# Side-chain swaps in a minibinder for an NTF2-related export protein

The target was an NTF2-related export protein from leotiomyceta.

Target sequence: MADFESIASTPPTHNPTINHGTDQPAEQFVEFYYKAFDSDRNSLAALYGHDSMLTFEASPSQGVGNIIQKLQELPFKQVQHQVATLDAQPSDERGGILVVVSGALLVEEERRPMSYAQTFQLKPRDGSYYVFNDVFRLVYPAA

Starting binder sequence: SLKEQKRRHINEAIRLAERQIREGKNPGETAFQMIENAAIIKAKVSGKDKKLLKLIKETLELLFEALFDPNPTKEDFEKILKGLKDIRKEIEKQ

Structure prediction before any mutation:
Amino acid sequence: MADFESIASTPPTHNPTINHGTDQPAEQFVEFYYKAFDSDRNSLAALYGHDSMLTFEASPSQGVGNIIQKLQELPFKQVQHQVATLDAQPSDERGGILVVVSGALLVEEERRPMSYAQTFQLKPRDGSYYVFNDVFRLVYPAA
Amino acid sequence: SLKEQKRRHINEAIRLAERQIREGKNPGETAFQMIENAAIIKAKVSGKDKKLLKLIKETLELLFEALFDPNPTKEDFEKILKGLKDIRKEIEKQ
Repeated sequence: MADFESIASTPPTHNPTINHGTDQPAEQFVEFYYKAFDSDRNSLAALYGHDSMLTFEASPSQGVGNIIQKLQELPFKQVQHQVATLDAQPSDERGGILVVVSGALLVEEERRPMSYAQTFQLKPRDGSYYVFNDVFRLVYPAA
Repeated sequence: SLKEQKRRHINEAIRLAERQIREGKNPGETAFQMIENAAIIKAKVSGKDKKLLKLIKETLELLFEALFDPNPTKEDFEKILKGLKDIRKEIEKQ
């Protein structure tokens, strides 16, 4: 039972940056999202809709069913997301939120963290939010 | 068929490795694409096929090393290619 509105009422654990009314919901959403992803990624289905799109490393998936299948097929089963930075601002005039995250992904069998960047576009739905767009990239080492 | 699906994915991984050796562009992204293909193959292999699983495991180890290396070499991908070709050979015996 994913209930972002219940989560959004919890006091934030991070110091807010200067915001436009988006930082607190975005921080709470990202915390909830990665906790669910890292524990049971099937539960993320409640956060996507039929019109949602995920691009994961240039591989697009459209709709909640295809998105969850893509996440289940990833070559890393046990992961932990660590957030290093989070930025949020309005994505539109209708209450949408653009969220940009960078951080590290720890894979159980690999001790080296993998840097990542992820962008969410959240849309209002039933007093809460769902993920309308989702773009994920590993950030590869460069010499 | 299950065999044909494994063949399709191993051929794609081999194509990616050969392109990487030839062109040398975006080695991290290319290694990840090969890992995705190898993981799909692994999911379709019987747990009783210990030789094929060992070949896949060894090749995945090489791929993850390349993924984390900021400057992987042509020789790194040549070893990966050999591993992938050994996997293909084993699939064709099925």

Every structure and outcome here was predicted by a model, and none was tested in the lab.

## Ala39Tyr

Ala39, on the binder's second helix, rested against the target's Pro75. In the model, Ala39Tyr seemed to enhance affinity greatly, and this mutant became the reference, the design to beat. The tyrosine kept Pro75, reached target Phe76 and Glu108, and hydrogen-bonded to Glu109. Bridging two target loops probably outweighed losses nearby, including binder Glu36's salt bridge to target Lys70.

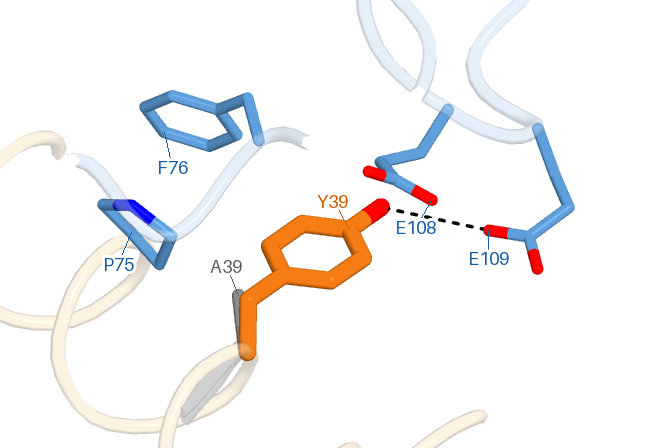
Ala39Tyr, with the old binder laid onto the new pose: old side chain gray, new one orange, and target Pro75, Phe76, Glu108 and Glu109 blue. Only one of the repeated predictions is pictured each time, with dashes for its possible hydrogen bonds; only those that persist from model to model count as bonds in the text.

## Asp69Pro

Asp69, in a binder loop, only grazed target Pro141. The Asp69Pro change hurt predicted binding badly. The new proline settled against Pro141, but binder Pro70 lost that contact and binder Phe68 left target Glu110. Proline restricts the backbone, which may have pulled these neighbors out of place.

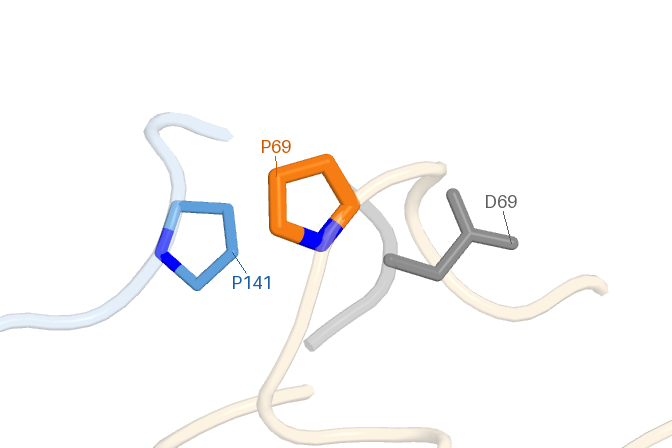
Asp69Pro beside target Pro141.

## Ala43Asn

The binder's Ala43, on helix 2, had no lasting contact with the target. Ala43Asn appeared to help modelled binding and joined the reference. The asparagine hydrogen-bonded to the backbone of target Pro75 and leaned on Lys77, apparently anchoring a loop that alanine was too short to reach.

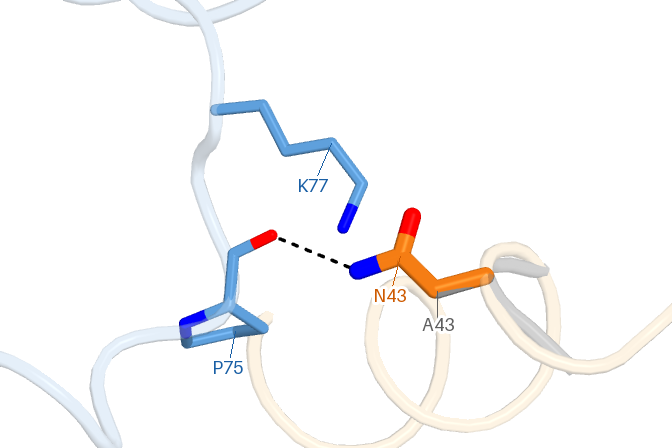
Ala43Asn with target Pro75 and Lys77.

## Leu67Trp

Leu67, on binder helix 3, lay against target Met114 and Tyr140. Set against the reference, the Leu67Trp mutant was predicted to bind far more weakly. The model could not place it reliably, so there were no contacts to interpret. Tryptophan's double ring may have been too bulky here.

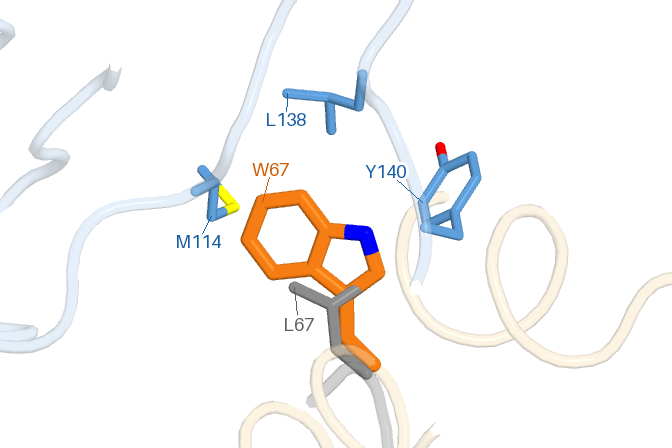
Leu67Trp laid onto the earlier design's pose, with target Met114, Leu138 and Tyr140.

## Phe64Gln

Phe64, also on binder helix 3, touched target Glu110. With Phe64Gln installed, the design was computed to be an inferior binder. Glutamine added a hydrogen bond to Glu110, but binder Tyr39 switched its own from target Glu109 to Glu110, and binder Phe68 lost touch with Glu110. The new bond apparently could not replace an aromatic ring's packing.

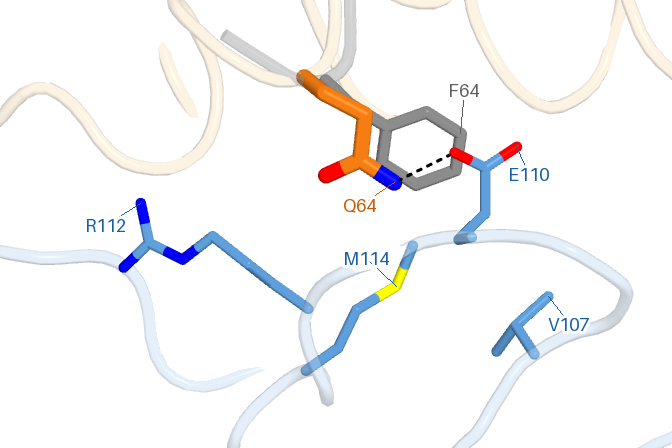
Phe64Gln among target Val107, Glu110, Arg112 and Met114.

## Tyr39Gln

The binder's Tyr39 spanned target Pro75, Phe76, Glu108 and Glu109. The Tyr39Gln mutant was expected to bind much less tightly than the reference. Glutamine held only Pro75, as alanine had, suggesting that tying the two loops together took tyrosine's broad ring and far-reaching hydroxyl.

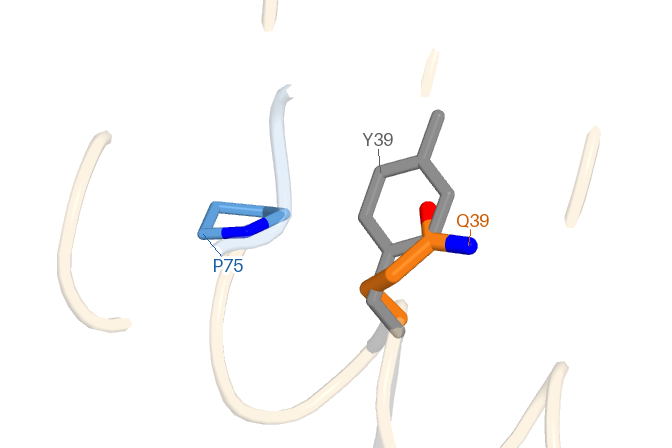
Tyr39Gln by target Pro75, with the old binder laid onto the new pose.

## Phe64Ser + Glu65His

On binder helix 3, Phe64 met target Glu110, while Glu65 formed a salt bridge with target Arg112. Phe64Ser + Glu65His seemed to diminish predicted affinity sharply. Serine hardly reached Glu110, and histidine found no stable partner. Losing either the ring or the charge pair could have been costly, and this mutant did not separate them.

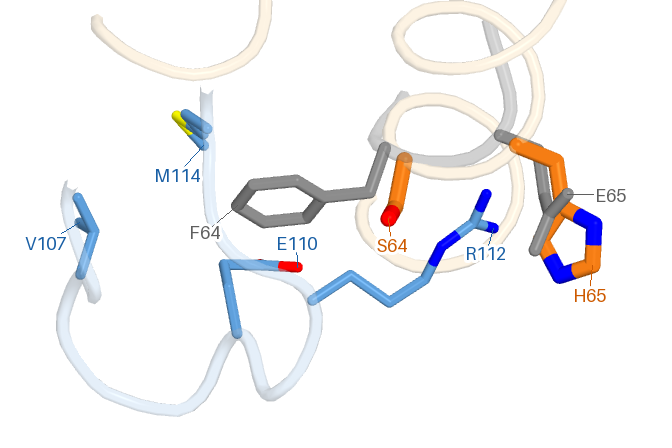
Phe64Ser + Glu65His with target Val107, Glu110, Arg112 and Met114.

## Gly28Val

Gly28, on binder helix 2, just brushed target Tyr140. The Gly28Val change severely hurt computed binding, and no dependable arrangement of the complex emerged. Glycine lets a helix approach another surface closely, so a branched valine plausibly had no room.

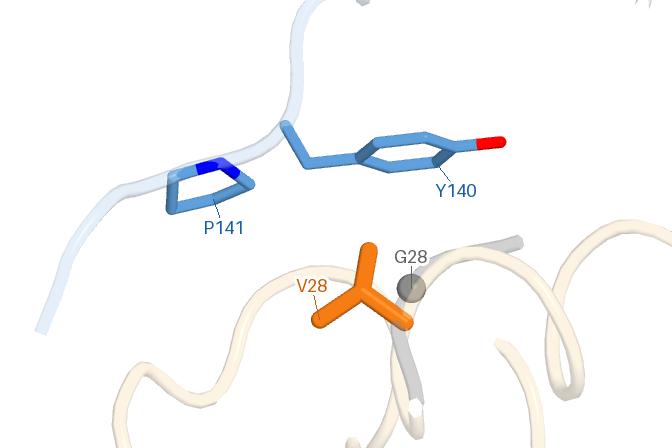
Gly28Val near target Tyr140 and Pro141.

## Asn43Val + Leu67Phe

Binder Asn43 engaged the target's Pro75 backbone and Lys77, and binder Leu67 sat on Met114 and Tyr140. The prediction for Asn43Val + Leu67Phe: much poorer binding. Phenylalanine added target Leu138, but valine, whose side chain cannot hydrogen-bond, lost hold of the target, and binder Pro70 left target Pro141. The missing asparagine anchor was a plausible cause, though neither swap was tried alone.

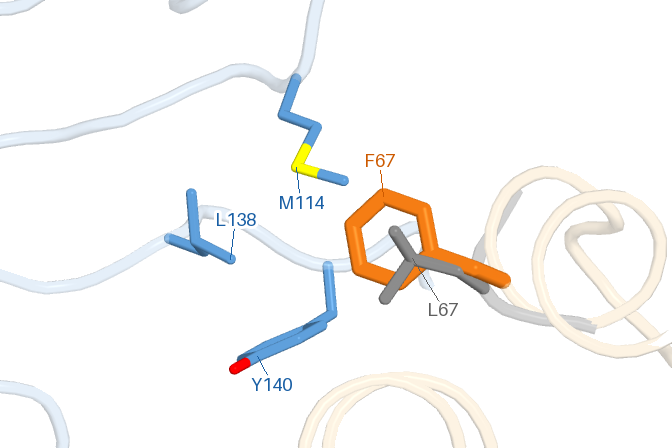
The Leu67Phe swap with target Met114, Leu138 and Tyr140.

## Glu29His + Asp69Phe

Glu29, on binder helix 2, paired with target Arg137 and touched Tyr140, close to the like-charged Glu57. Binder Asp69 skimmed target Pro141. Compared with the reference, Glu29His + Asp69Phe bound more weakly in the model. Histidine kept Tyr140 and hydrogen-bonded to Glu57 but gave up the salt bridge, while phenylalanine gained nothing. The charge pair may have been worth more than relief from repulsion, although either swap could have contributed.

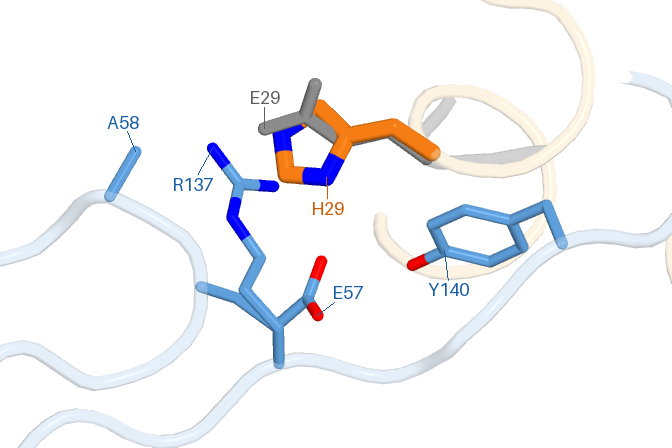
The Glu29His swap with target Glu57, Ala58, Arg137 and Tyr140.

## Pro70Val

The binder's loop residue Pro70 nestled against target Pro141. With Pro70Val installed, the design was predicted to be a roughly equivalent binder, and the reference kept its proline. Valine touched target Pro141, Ala142 and Ala143, while binder Asn43 slipped off target Lys77. Chain ends are often mobile, so extra contact with the target's tail may have counted for little.

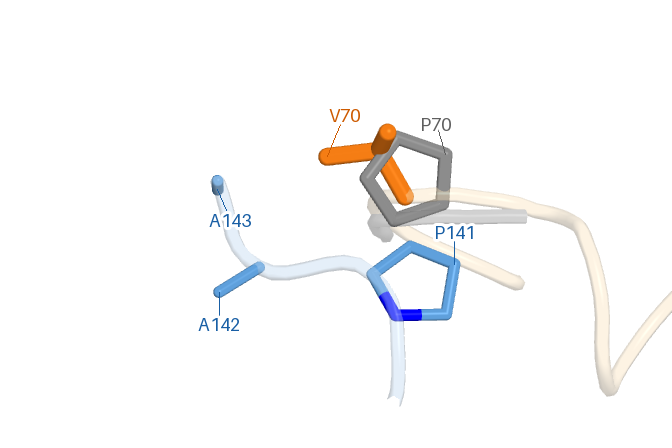
Pro70Val alongside target Pro141, Ala142 and Ala143.

## Phe64Lys + Pro70Val

Binder Phe64 and Pro70 contacted target Glu110 and Pro141, respectively. The Phe64Lys + Pro70Val mutant was expected to hold the target far less tightly than the reference. Valine kept Pro141, but lysine made no persistent contact despite the acidic loop nearby, and binder Tyr39 lost its hydrogen bond to target Glu109. Since Pro70Val alone had been about neutral, replacing the ring with lysine was the likelier cause.

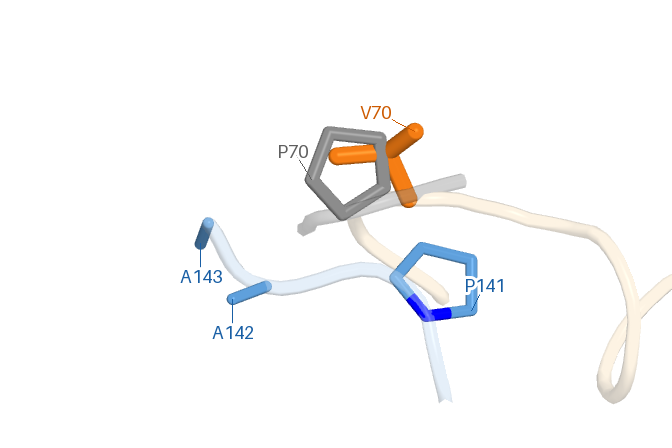
The Pro70Val swap of this pair, with target Pro141, Ala142 and Ala143.

## Ile40Ala + Leu67Tyr

Ile40, on binder helix 2, pressed on target Pro75, and binder Leu67 met target Met114 and Tyr140. Ile40Ala + Leu67Tyr seemed to enhance computed affinity, and both swaps entered the reference. Alanine scarcely reached Pro75, whereas tyrosine kept leucine's partners and added target Leu138. Binder Phe32 also traded target Tyr140 for Met114. Fuller coverage of this hydrophobic patch may have helped, but phenylalanine had reached the same residues in a losing pair, so tyrosine could not take sole credit.

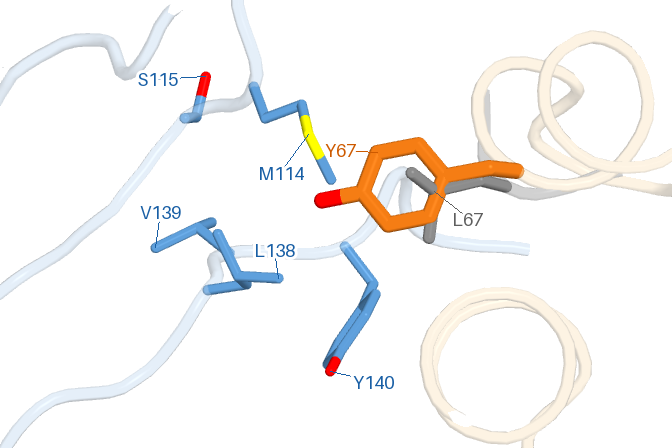
The Leu67Tyr swap with target Met114, Ser115, Leu138, Val139 and Tyr140.

## Phe64Tyr

The binder's Phe64 still leaned on target Glu110. The Phe64Tyr change was about neutral for predicted binding and was not kept. Tyrosine held Glu110 and also touched target Met114. Unlike glutamine, serine and lysine, it preserved the aromatic ring, which was probably the feature that mattered.

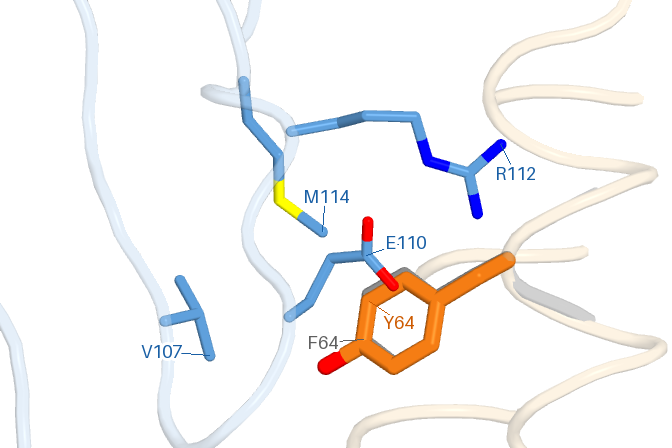
Phe64Tyr amid target Val107, Glu110, Arg112 and Met114.

## Glu65Asp

Binder Glu65 was salt-bridged to target Arg112. The model's read on Glu65Asp: it appeared to help binding, so it was carried forward. Aspartate made the same salt bridge, and the contacts did not explain the gain. Perhaps a shorter side chain gave up less freedom on pairing.

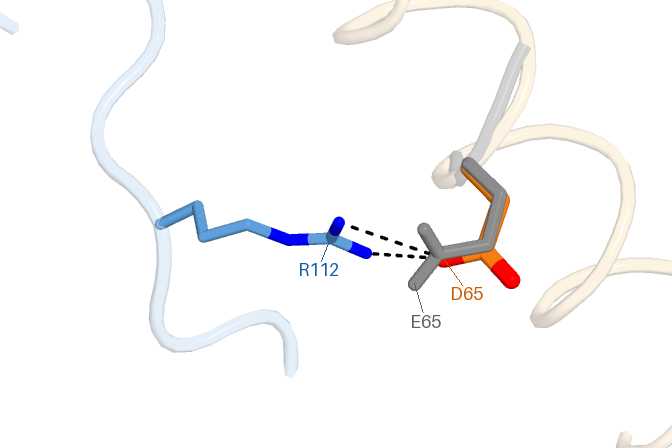
Glu65Asp with target Arg112.

## Asp65Arg

Binder Asp65 now held the charge pair with target Arg112. Next to the reference, the Asp65Arg mutant was predicted to bind far more weakly. The new arginine found no steady partner, and the binder shifted on the target. Reversing the charge likely turned attraction into repulsion.

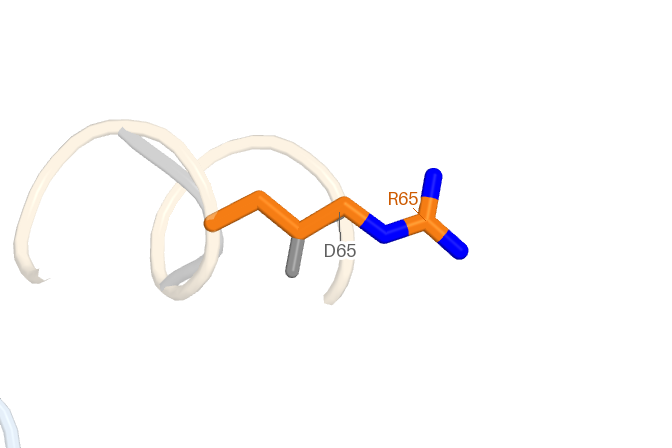
Asp65Arg, with the old binder laid onto the new pose and no target residue near enough to draw.

## What this target wants from a binder

The best design carried Ala39Tyr + Ile40Ala + Ala43Asn + Glu65Asp + Leu67Tyr and was predicted to bind far better than the starting one.

Final binder sequence: SLKEQKRRHINEAIRLAERQIREGKNPGETAFQMIENAYAIKNKVSGKDKKLLKLIKETLELLFDAYFDPNPTKEDFEKILKGLKDIRKEIEKQ

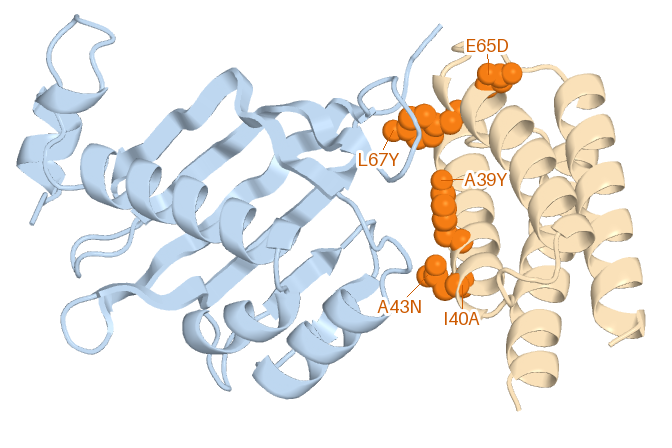
The whole final complex, with the target pale blue, the binder pale orange and the side chains that differ from the start as orange spheres.

On binder helix 2, the predictions favored tyrosine at 39, linking the target's Pro75 and Phe76 to Glu108 and Glu109, and asparagine at 43, bonding to the Pro75 backbone. They also favored keeping glycine at 28 and, less certainly, glutamate at 29 opposite target Arg137.

On helix 3, they favored an aromatic ring at 64 against target Glu110 and an acid at 65, preferably aspartate, facing target Arg112. Tyrosine at 67, favored together with alanine at 40, covered target Met114, Leu138 and Tyr140. The binder's Phe32 and Phe68 supplied further packing around Met114 but were never varied, and position 70 accepted either proline or valine.

The predictions argued against valine at 28, glutamine at 39, tryptophan at 67, proline at 69, a polar non-aromatic side chain at 64 and a positive charge at 65.